The starting design is an antibody Fv against the phosphocarrier protein HPr from Actinomycetes. It is modelled against the target's strands and adjoining loops, with the heavy chain making most of the contact.

Target: MTATRTVTIADPQGLHARPAADFVTASRDFECDLEIQVGDKSGNCKSLLSVLKLGIAHGTLVTLQATGADEERAVTELAELLGHQVQGTSSP

Starting design: VH: EVQLVESGGGLVKPGGSLKLSCAASGFDISDYYLSWVRQTPEKRLEWVAMISVVKDRKYYPDSVKGRFTISRDNAKNTLYLQMSSLRSEDTAMYYCARVYQPFTFSYWGQGTLVTVSS VL: DIQMTQSPASQSASLGESVTITCLASQTVGRYLAWYQQKPGKSPQLLIYAADYLYDGVPSRFSGSGSGTKFSFKISSLQAEDFVSYYCQQSGGSRPTFGGGTKLEIK

A model of the two together, with the target as the first chain:
Amino acid sequence: MTATRTVTIADPQGLHARPAADFVTASRDFECDLEIQVGDKSGNCKSLLSVLKLGIAHGTLVTLQATGADEERAVTELAELLGHQVQGTSSP
Amino acid sequence: EVQLVESGGGLVKPGGSLKLSCAASGFDISDYYLSWVRQTPEKRLEWVAMISVVKDRKYYPDSVKGRFTISRDNAKNTLYLQMSSLRSEDTAMYYCARVYQPFTFSYWGQGTLVTVSS
Amino acid sequence: DIQMTQSPASQSASLGESVTITCLASQTVGRYLAWYQQKPGKSPQLLIYAADYLYDGVPSRFSGSGSGTKFSFKISSLQAEDFVSYYCQQSGGSRPTFGGGTKLEIK
Repeated sequence: MTATRTVTIADPQGLHARPAADFVTASRDFECDLEIQVGDKSGNCKSLLSVLKLGIAHGTLVTLQATGADEERAVTELAELLGHQVQGTSSP
Repeated sequence: EVQLVESGGGLVKPGGSLKLSCAASGFDISDYYLSWVRQTPEKRLEWVAMISVVKDRKYYPDSVKGRFTISRDNAKNTLYLQMSSLRSEDTAMYYCARVYQPFTFSYWGQGTLVTVSS
Repeated sequence: DIQMTQSPASQSASLGESVTITCLASQTVGRYLAWYQQKPGKSPQLLIYAADYLYDGVPSRFSGSGSGTKFSFKISSLQAEDFVSYYCQQSGGSRPTFGGGTKLEIK
């Protein structure tokens, strides 16, 4: 029911001012509910204040969570926007 | 200091109902995913419910879906688990937990015991 | 659901030794694997998340590794307080599931 992606923030400035605004704008284009988690703190991806409040720095591990019709597309596209997706698995 | 204190456990007959509470302190529950996790007498850990931050979306495994309802009252800083149609296999220590990324459990209460027995 | 097979179920070891505990997932869980410690009579405590990230305040003698279906948890230089139970937990599927646990006993 929920799509999830964990990524490391690639932007050298983290998610501040302009990178945060770009992320929120992209998030608002999706129909699903979108949350970003850092540790135990969660914020609404569609709220600039919520995202800025998290204080997300470069290299921070974050988790995106999406629930709704476009949930898988949302986490895929937003994870690419944020940076390097944390990949755990492949067969060699 | 983050604390989670469960209450409301007890002995109940099969088919019965029980409502568990989890009083939170040291943080505002409205900003966090919260969960119930239970531990059986055989020491097996089982996730039983989770509630999201946005729109209080509720998630359950099939073993309890339709019988258990997670909810919270942000004004009271309290999480709840309403259990109905209880079965002997629901006998367990019930913990409330604060969720950490990615869907792991960072803070746990001390638990409340639910025993379902004739 | 994704089944987690945790081994061994119990392990004896001496102070100062190192031990390794393994979890196998029935399907890939990516890196979405956590490790918990549980002392007798207490609730579980998070040690490691996302396969190898150490939770805040956890001593560096604890470590995790792996991805996909096979994960390892290692305790280096065992101390007296480490002889308790350990659980893995996946979050790569739609529903979190736990391994069966490992009880670590002092020799």

H: and L: mark the antibody's heavy and light chains, each numbered sequentially; unprefixed residues are the target's. All structures and binding changes here are computed, not measured.

H:Lys55 and H:Arg57 form salt bridges with Asp33, as H:Arg98 does with Asp40. H:Tyr33 hydrogen-bonds to Glu35 and Gln65, and H:Gln101 to Gly39, Leu61 and Thr63. The light chain reaches Thr6, Leu61 and the Gln87 loop. Each variant is built on and compared with the working design, the best so far.

## Variant 1

Problem: How do H:Val53→Pro and H:Tyr100→Ile change binding?

Solution: They erode predicted binding, and the complex cannot be modelled confidently. H:Val53 had a backbone hydrogen bond to Glu35, and H:Tyr100 lay against Gly39 and Asp40. Proline lacks a backbone NH and isoleucine a flat ring, so either could be responsible.

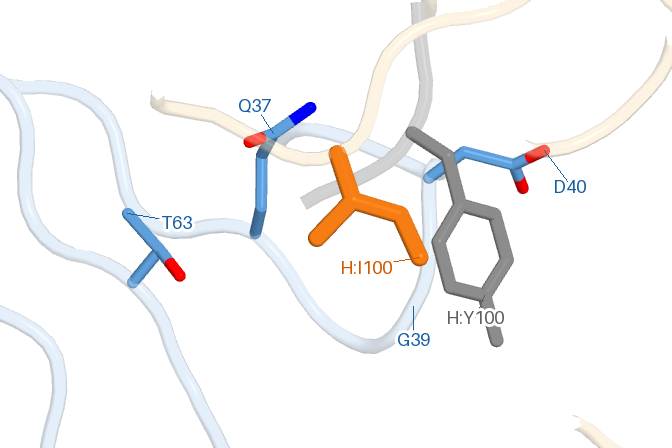
H:Tyr100→Ile near Gly39 and Asp40, with the old side chain gray, the new orange and target residues blue. Only one of the repeated predictions is pictured each time, with dashes for its possible hydrogen bonds; the discussion ignores those that don't recur across predictions.

## Variant 2

Problem: Do H:Arg98→Tyr and H:Gln101→Val help or harm?

Solution: They harm predicted binding badly, leaving no reliable pose. Tyrosine cannot reproduce the salt bridge to Asp40, nor valine the glutamine's side-chain hydrogen bonding around Thr63.

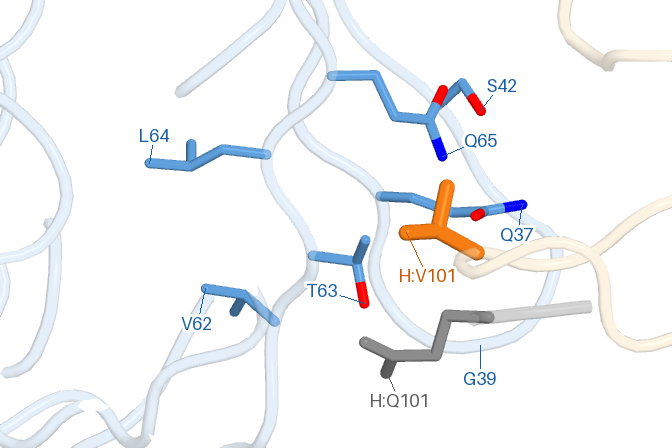
H:Gln101→Val, overlaid on the earlier pose, near Gln37, Gly39 and Thr63.

## Variant 3

Problem: Would you keep the variant with H:Val53→Tyr and L:Arg31→Glu?

Solution: Drop it; predicted binding suffers greatly, and its placement is uncertain. Tyrosine may crowd Ser42, where valine fitted, while glutamate reverses a charge that lay against Val86, Gln87 and Gly88.

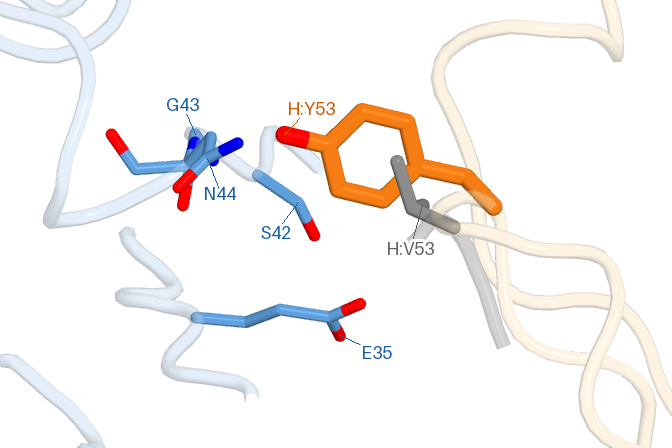
H:Val53→Tyr near Glu35 and Ser42.

## Variant 4

Problem: H:Tyr32→Asp with H:Phe103→His: keep or toss?

Solution: Toss; predicted binding worsens, with no dependable pose. H:Tyr32 rested on Asp40, which might repel an aspartate. Histidine also alters the ring that covered Thr4 and Gln65.

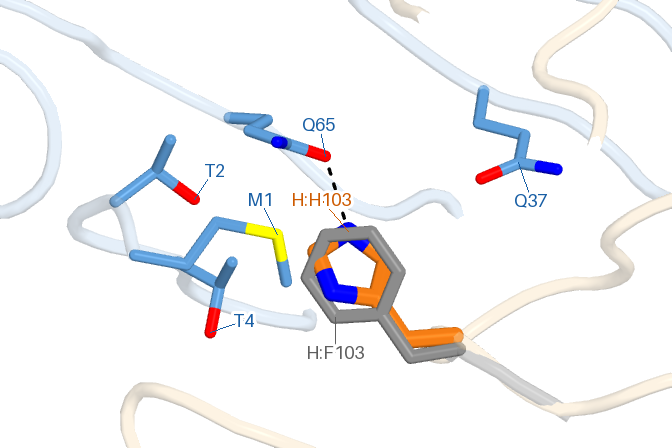
H:Phe103→His near Thr4 and Gln65.

## Variant 5

Problem: What do H:Tyr33→Ile and L:Arg31→Ser do to binding?

Solution: They boost predicted binding greatly, and this becomes the working design. Isoleucine gives up hydrogen bonds to Glu35 and Gln65 but still rests on Glu35. Serine trades arginine's packing for a hydrogen bond to Gln87's backbone. Smaller side chains may seat better, though neither can be credited alone.

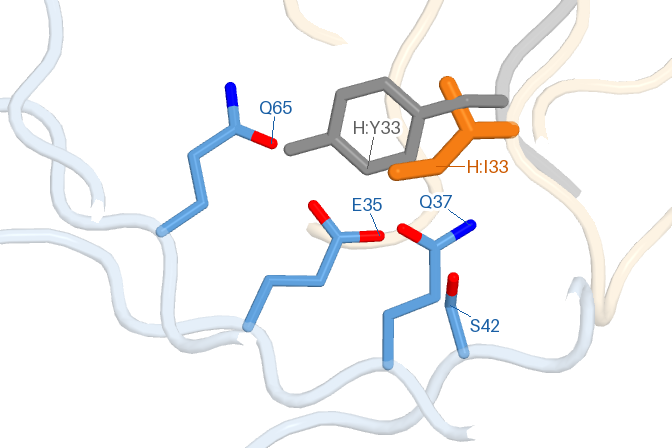
H:Tyr33→Ile near Glu35 and Gln65.

## Variant 6

Problem: Do H:Tyr32→Ser and H:Gln101→Val help or harm?

Solution: Neither, really, in the prediction, so the working design stands. Serine swaps packing on Asp40 and Lys41 for a hydrogen bond to Asp40's backbone. Valine loses the bonds to Leu61 and Thr63 but retains the backbone link to Gly39. This casts suspicion on H:Arg98→Tyr in variant 2, although the background differs.

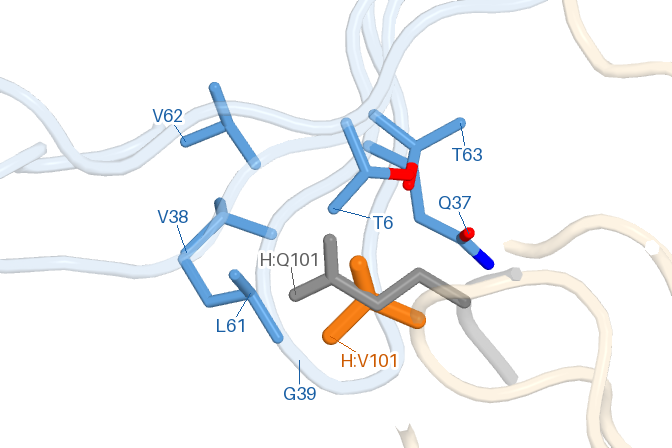
H:Gln101→Val near Gly39, Leu61 and Thr63.

## Variant 7

Problem: Would you keep H:Tyr32→Ser paired with H:Tyr59→Gln?

Solution: Keep it as the new working design; predicted binding improves. Serine again bonds to Asp40's backbone. Glutamine loses tyrosine's bond to Thr67 and only grazes Thr2 and Gln65. Elsewhere, H:Ser52 gains a hydrogen bond to Glu35 and H:Arg98 one to Asp40's backbone, which may outweigh the contacts lost.

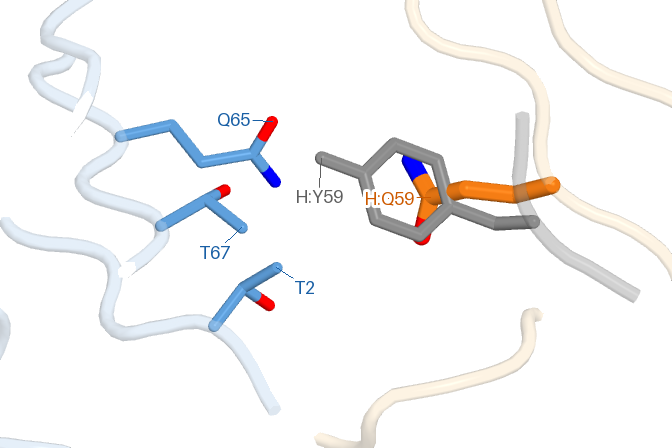
H:Tyr59→Gln near Thr2, Gln65 and Thr67.

## Variant 8

Problem: L:Val29→Tyr with L:Ser94→Tyr: keep or toss?

Solution: Either; predicted binding is about the same, and neither carries forward. L:29 stays without lasting contact, while L:Tyr94 settles against Met1, which serine only brushed. Covering that terminus seems to add little.

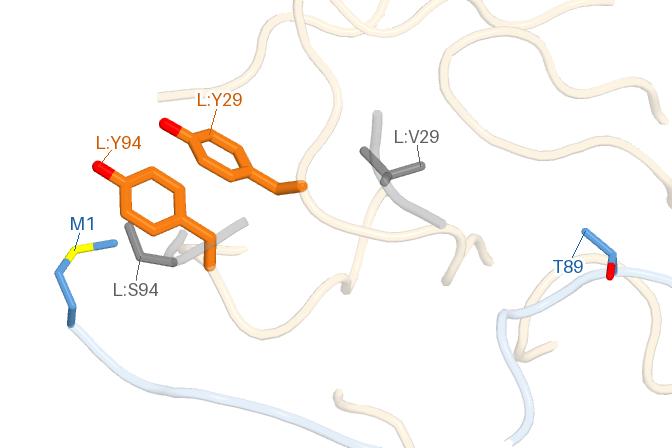
L:Ser94→Tyr and L:Val29→Tyr, with Met1 and Thr89.

## Variant 9

Problem: How do H:Lys55→Arg and H:Tyr100→Val affect binding?

Solution: They erode predicted binding sharply. Arginine retains the Asp33 salt bridge without lysine's packing, and valine still touches Gly39 and Asp40. H:Val54 loses its backbone bond to Glu35, but the contacts hardly explain so large a drop.

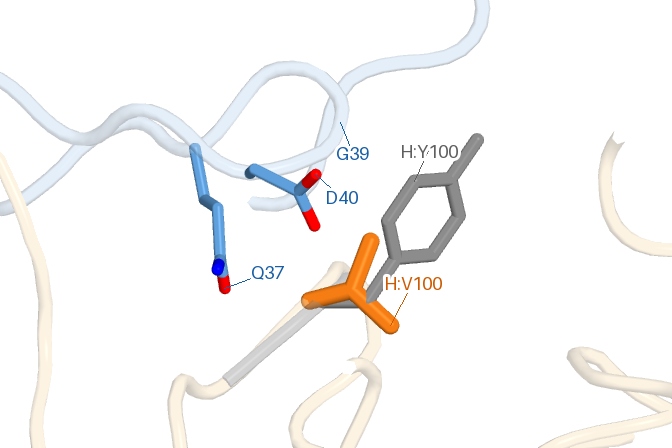
H:Tyr100→Val near Gly39 and Asp40.

## Variant 10

Problem: Do H:Phe103→Tyr and L:Ser31→His help or harm?

Solution: Neither; predicted binding holds, and the working design stays. Tyrosine adds hydrogen bonds to Glu35, Gln37 and Gln65, perhaps offset by H:Ser52 losing its bond to Glu35. L:Ser31 has no steady contact in the working design, and histidine finds none.

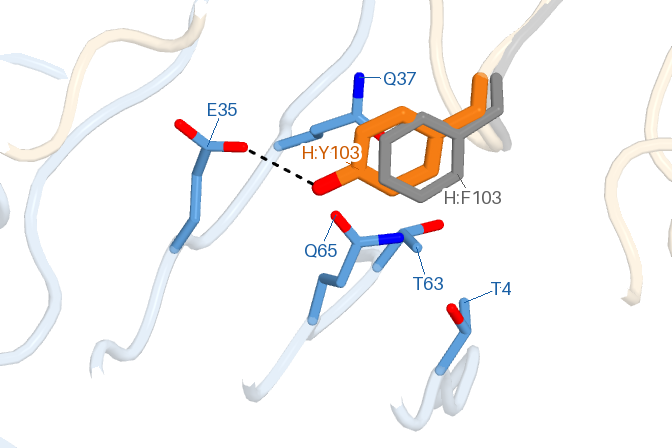
H:Phe103→Tyr near Glu35, Gln37 and Gln65.

## Variant 11

Problem: Would you keep the variant with H:Asp31→Glu and H:Val54→Ile?

Solution: Drop it; predicted binding suffers. Glutamate preserves the backbone pairing with Ser42. Isoleucine adds Leu34 to valine's contacts with Asp33, Glu35 and Asn44, but loses the backbone bond to Glu35. Extra bulk may displace the loop.

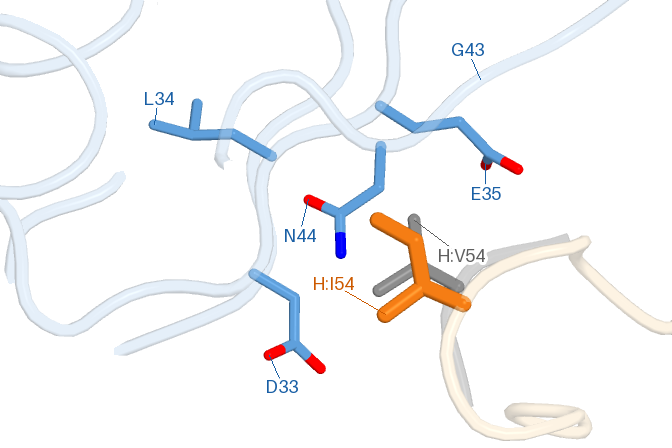
H:Val54→Ile near Asp33, Leu34 and Glu35.

## Variant 12

Problem: H:Phe103→Leu with L:Tyr32→Phe: keep or toss?

Solution: Either; predicted binding barely shifts, so the working design remains. Leucine lets go of Thr4 and Gln37, touching only Gln65. L:Phe32 loses the hydrogen bonds to Thr6 but lies along Thr4, Arg5 and Thr6. Neither the heavy-chain ring nor the light-chain hydroxyl appears essential.

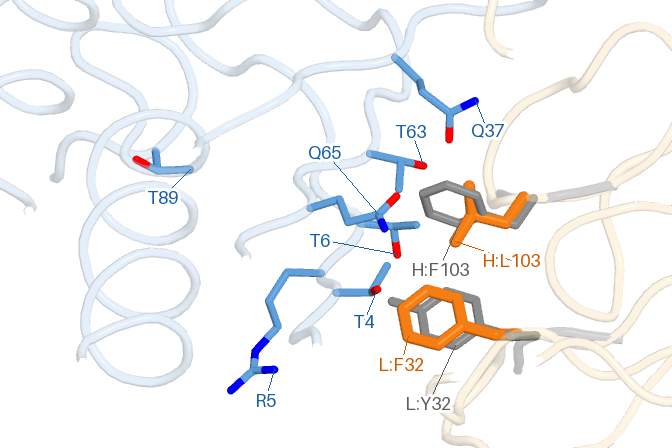
L:Tyr32→Phe and H:Phe103→Leu near Thr4, Thr6 and Gln65.

## Variant 13

Problem: How do H:Val54→Lys and H:Val99→Lys change binding?

Solution: They erode predicted binding severely, and no trustworthy pose emerges. H:Val54 sat against Asp33, Glu35 and Asn44; H:Val99 skimmed Gln37, Gly39 and Asp40. Despite the nearby acids, long charged side chains may not fit.

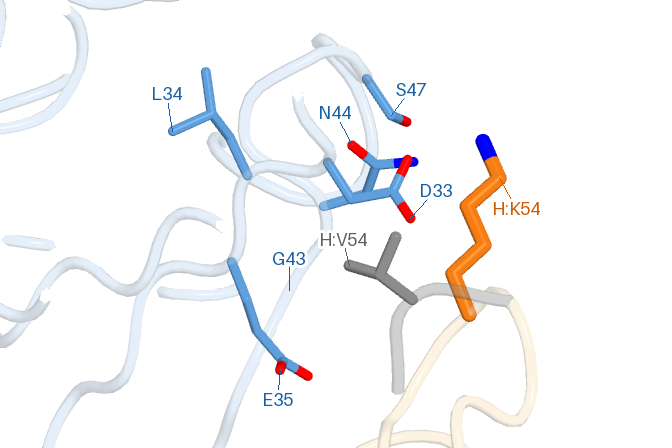
H:Val54→Lys, overlaid on the earlier pose, near Asp33, Glu35 and Asn44.

## Variant 14

Problem: Do H:Val54→His and L:Tyr53→Gln help or harm?

Solution: They harm predicted binding greatly. Histidine keeps the backbone bond to Glu35 but stops packing against it, and glutamine abandons tyrosine's contact with the hydrophobic Leu61. The hydrogen bonds H:Ser52 and H:Arg98 gained in variant 7 also disappear, suggesting a wider shift.

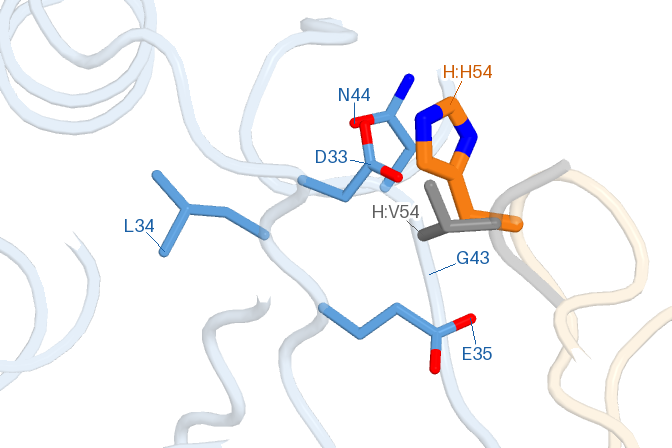
H:Val54→His near Asp33, Glu35 and Asn44.

## Variant 15

Problem: Would you keep the variant with H:Val54→Leu and H:Pro102→Ala?

Solution: Drop it; predicted binding suffers. Leucine retains valine's contacts and adds Leu34, while alanine replaces proline's packing on Thr63 with a backbone hydrogen bond. The same H:Ser52 and H:Arg98 bonds vanish, perhaps through crowding or a looser loop.

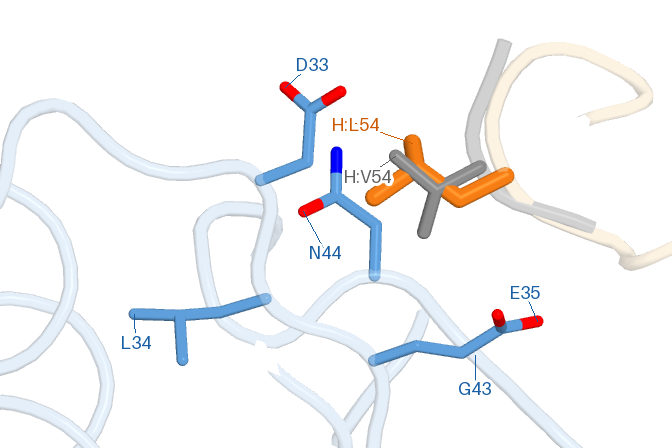
H:Val54→Leu near Asp33, Leu34 and Glu35.

## Variant 16

Problem: L:Val29→Thr with L:Ser31→Arg: keep or toss?

Solution: Either; predicted binding is essentially unaffected, and the working design stands. Neither position holds the target before or after, and arginine does not recover its original packing.

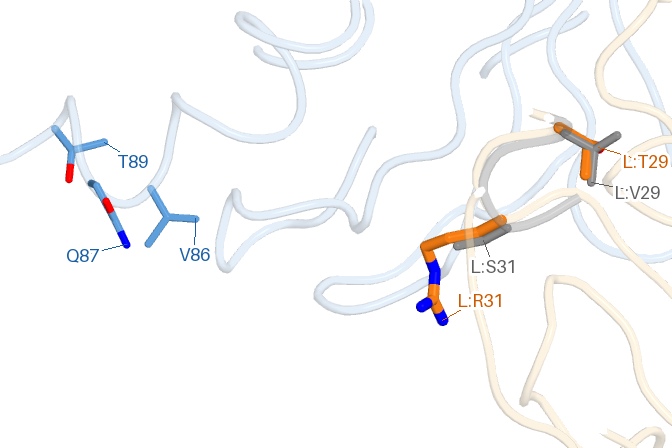
L:Ser31→Arg and L:Val29→Thr, with Val86, Gln87 and Thr89.

## Variant 17

Problem: What do H:Phe103→Asn and L:Ser31→Val do to binding?

Solution: They boost predicted binding, and both are kept. Asparagine exchanges packing on Thr4, Gln37 and Gln65 for hydrogen bonds to both glutamines, plausibly a good match of amides. Valine rests on Gln87, where serine had no lasting contact. Either or both may account for the gain.

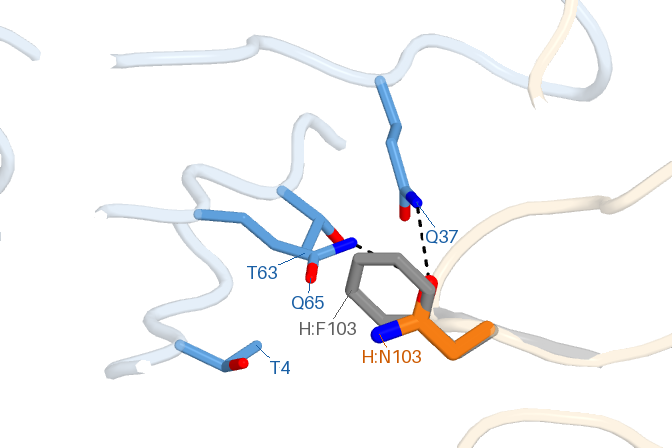
H:Phe103→Asn near Gln37 and Gln65.

## What the target wants

Variant 17 is the best overall, predicted to bind far better than the start, with a confidently modelled interface. It carries H:Tyr32→Ser, H:Tyr33→Ile, H:Tyr59→Gln, H:Phe103→Asn and L:Arg31→Val.

Final design: VH: EVQLVESGGGLVKPGGSLKLSCAASGFDISDSILSWVRQTPEKRLEWVAMISVVKDRKQYPDSVKGRFTISRDNAKNTLYLQMSSLRSEDTAMYYCARVYQPNTFSYWGQGTLVTVSS VL: DIQMTQSPASQSASLGESVTITCLASQTVGVYLAWYQQKPGKSPQLLIYAADYLYDGVPSRFSGSGSGTKFSFKISSLQAEDFVSYYCQQSGGSRPTFGGGTKLEIK

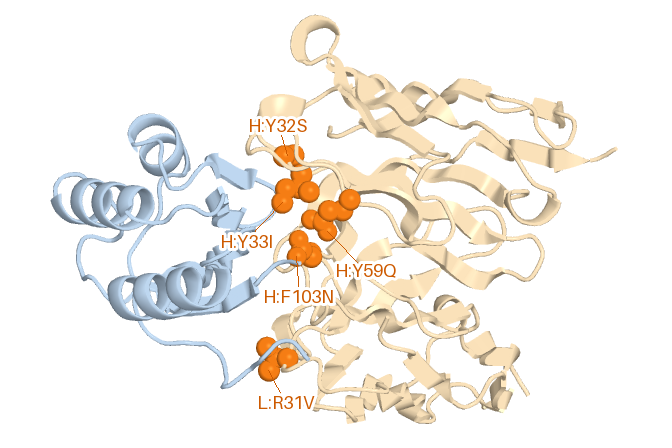
The whole final complex, target pale blue and binder pale orange, with side chains changed from the start as orange spheres.

Because replacements came in pairs, preferences at single positions are inferences. The predictions favor positive charges facing the target's aspartates: H:Lys55 and H:Arg57 at Asp33, and H:Arg98 at Asp40. Around Glu35 and Ser42 they favor compact hydrophobic residues, H:Ile33, H:Val53 and H:Val54, supported by hydrogen bonds from H:Ser52 and the backbone.

Small polar side chains suit H:32, beside Asp40's backbone, and H:103, at Gln37 and Gln65, though leucine and tyrosine are tolerated at H:103. H:Gln101 bonds around Thr63 but appears replaceable by valine. The favored designs retain aromatic rings at H:100 over Gly39 and Asp40, L:32 over Thr6 and L:53 over Leu61, and the best has L:Val31 against Gln87.

The predictions argue against enlarging H:Val54, putting proline or tyrosine at H:53, shrinking H:Tyr100, removing the charge of H:Arg98, or placing an acid at H:32, next to Asp40.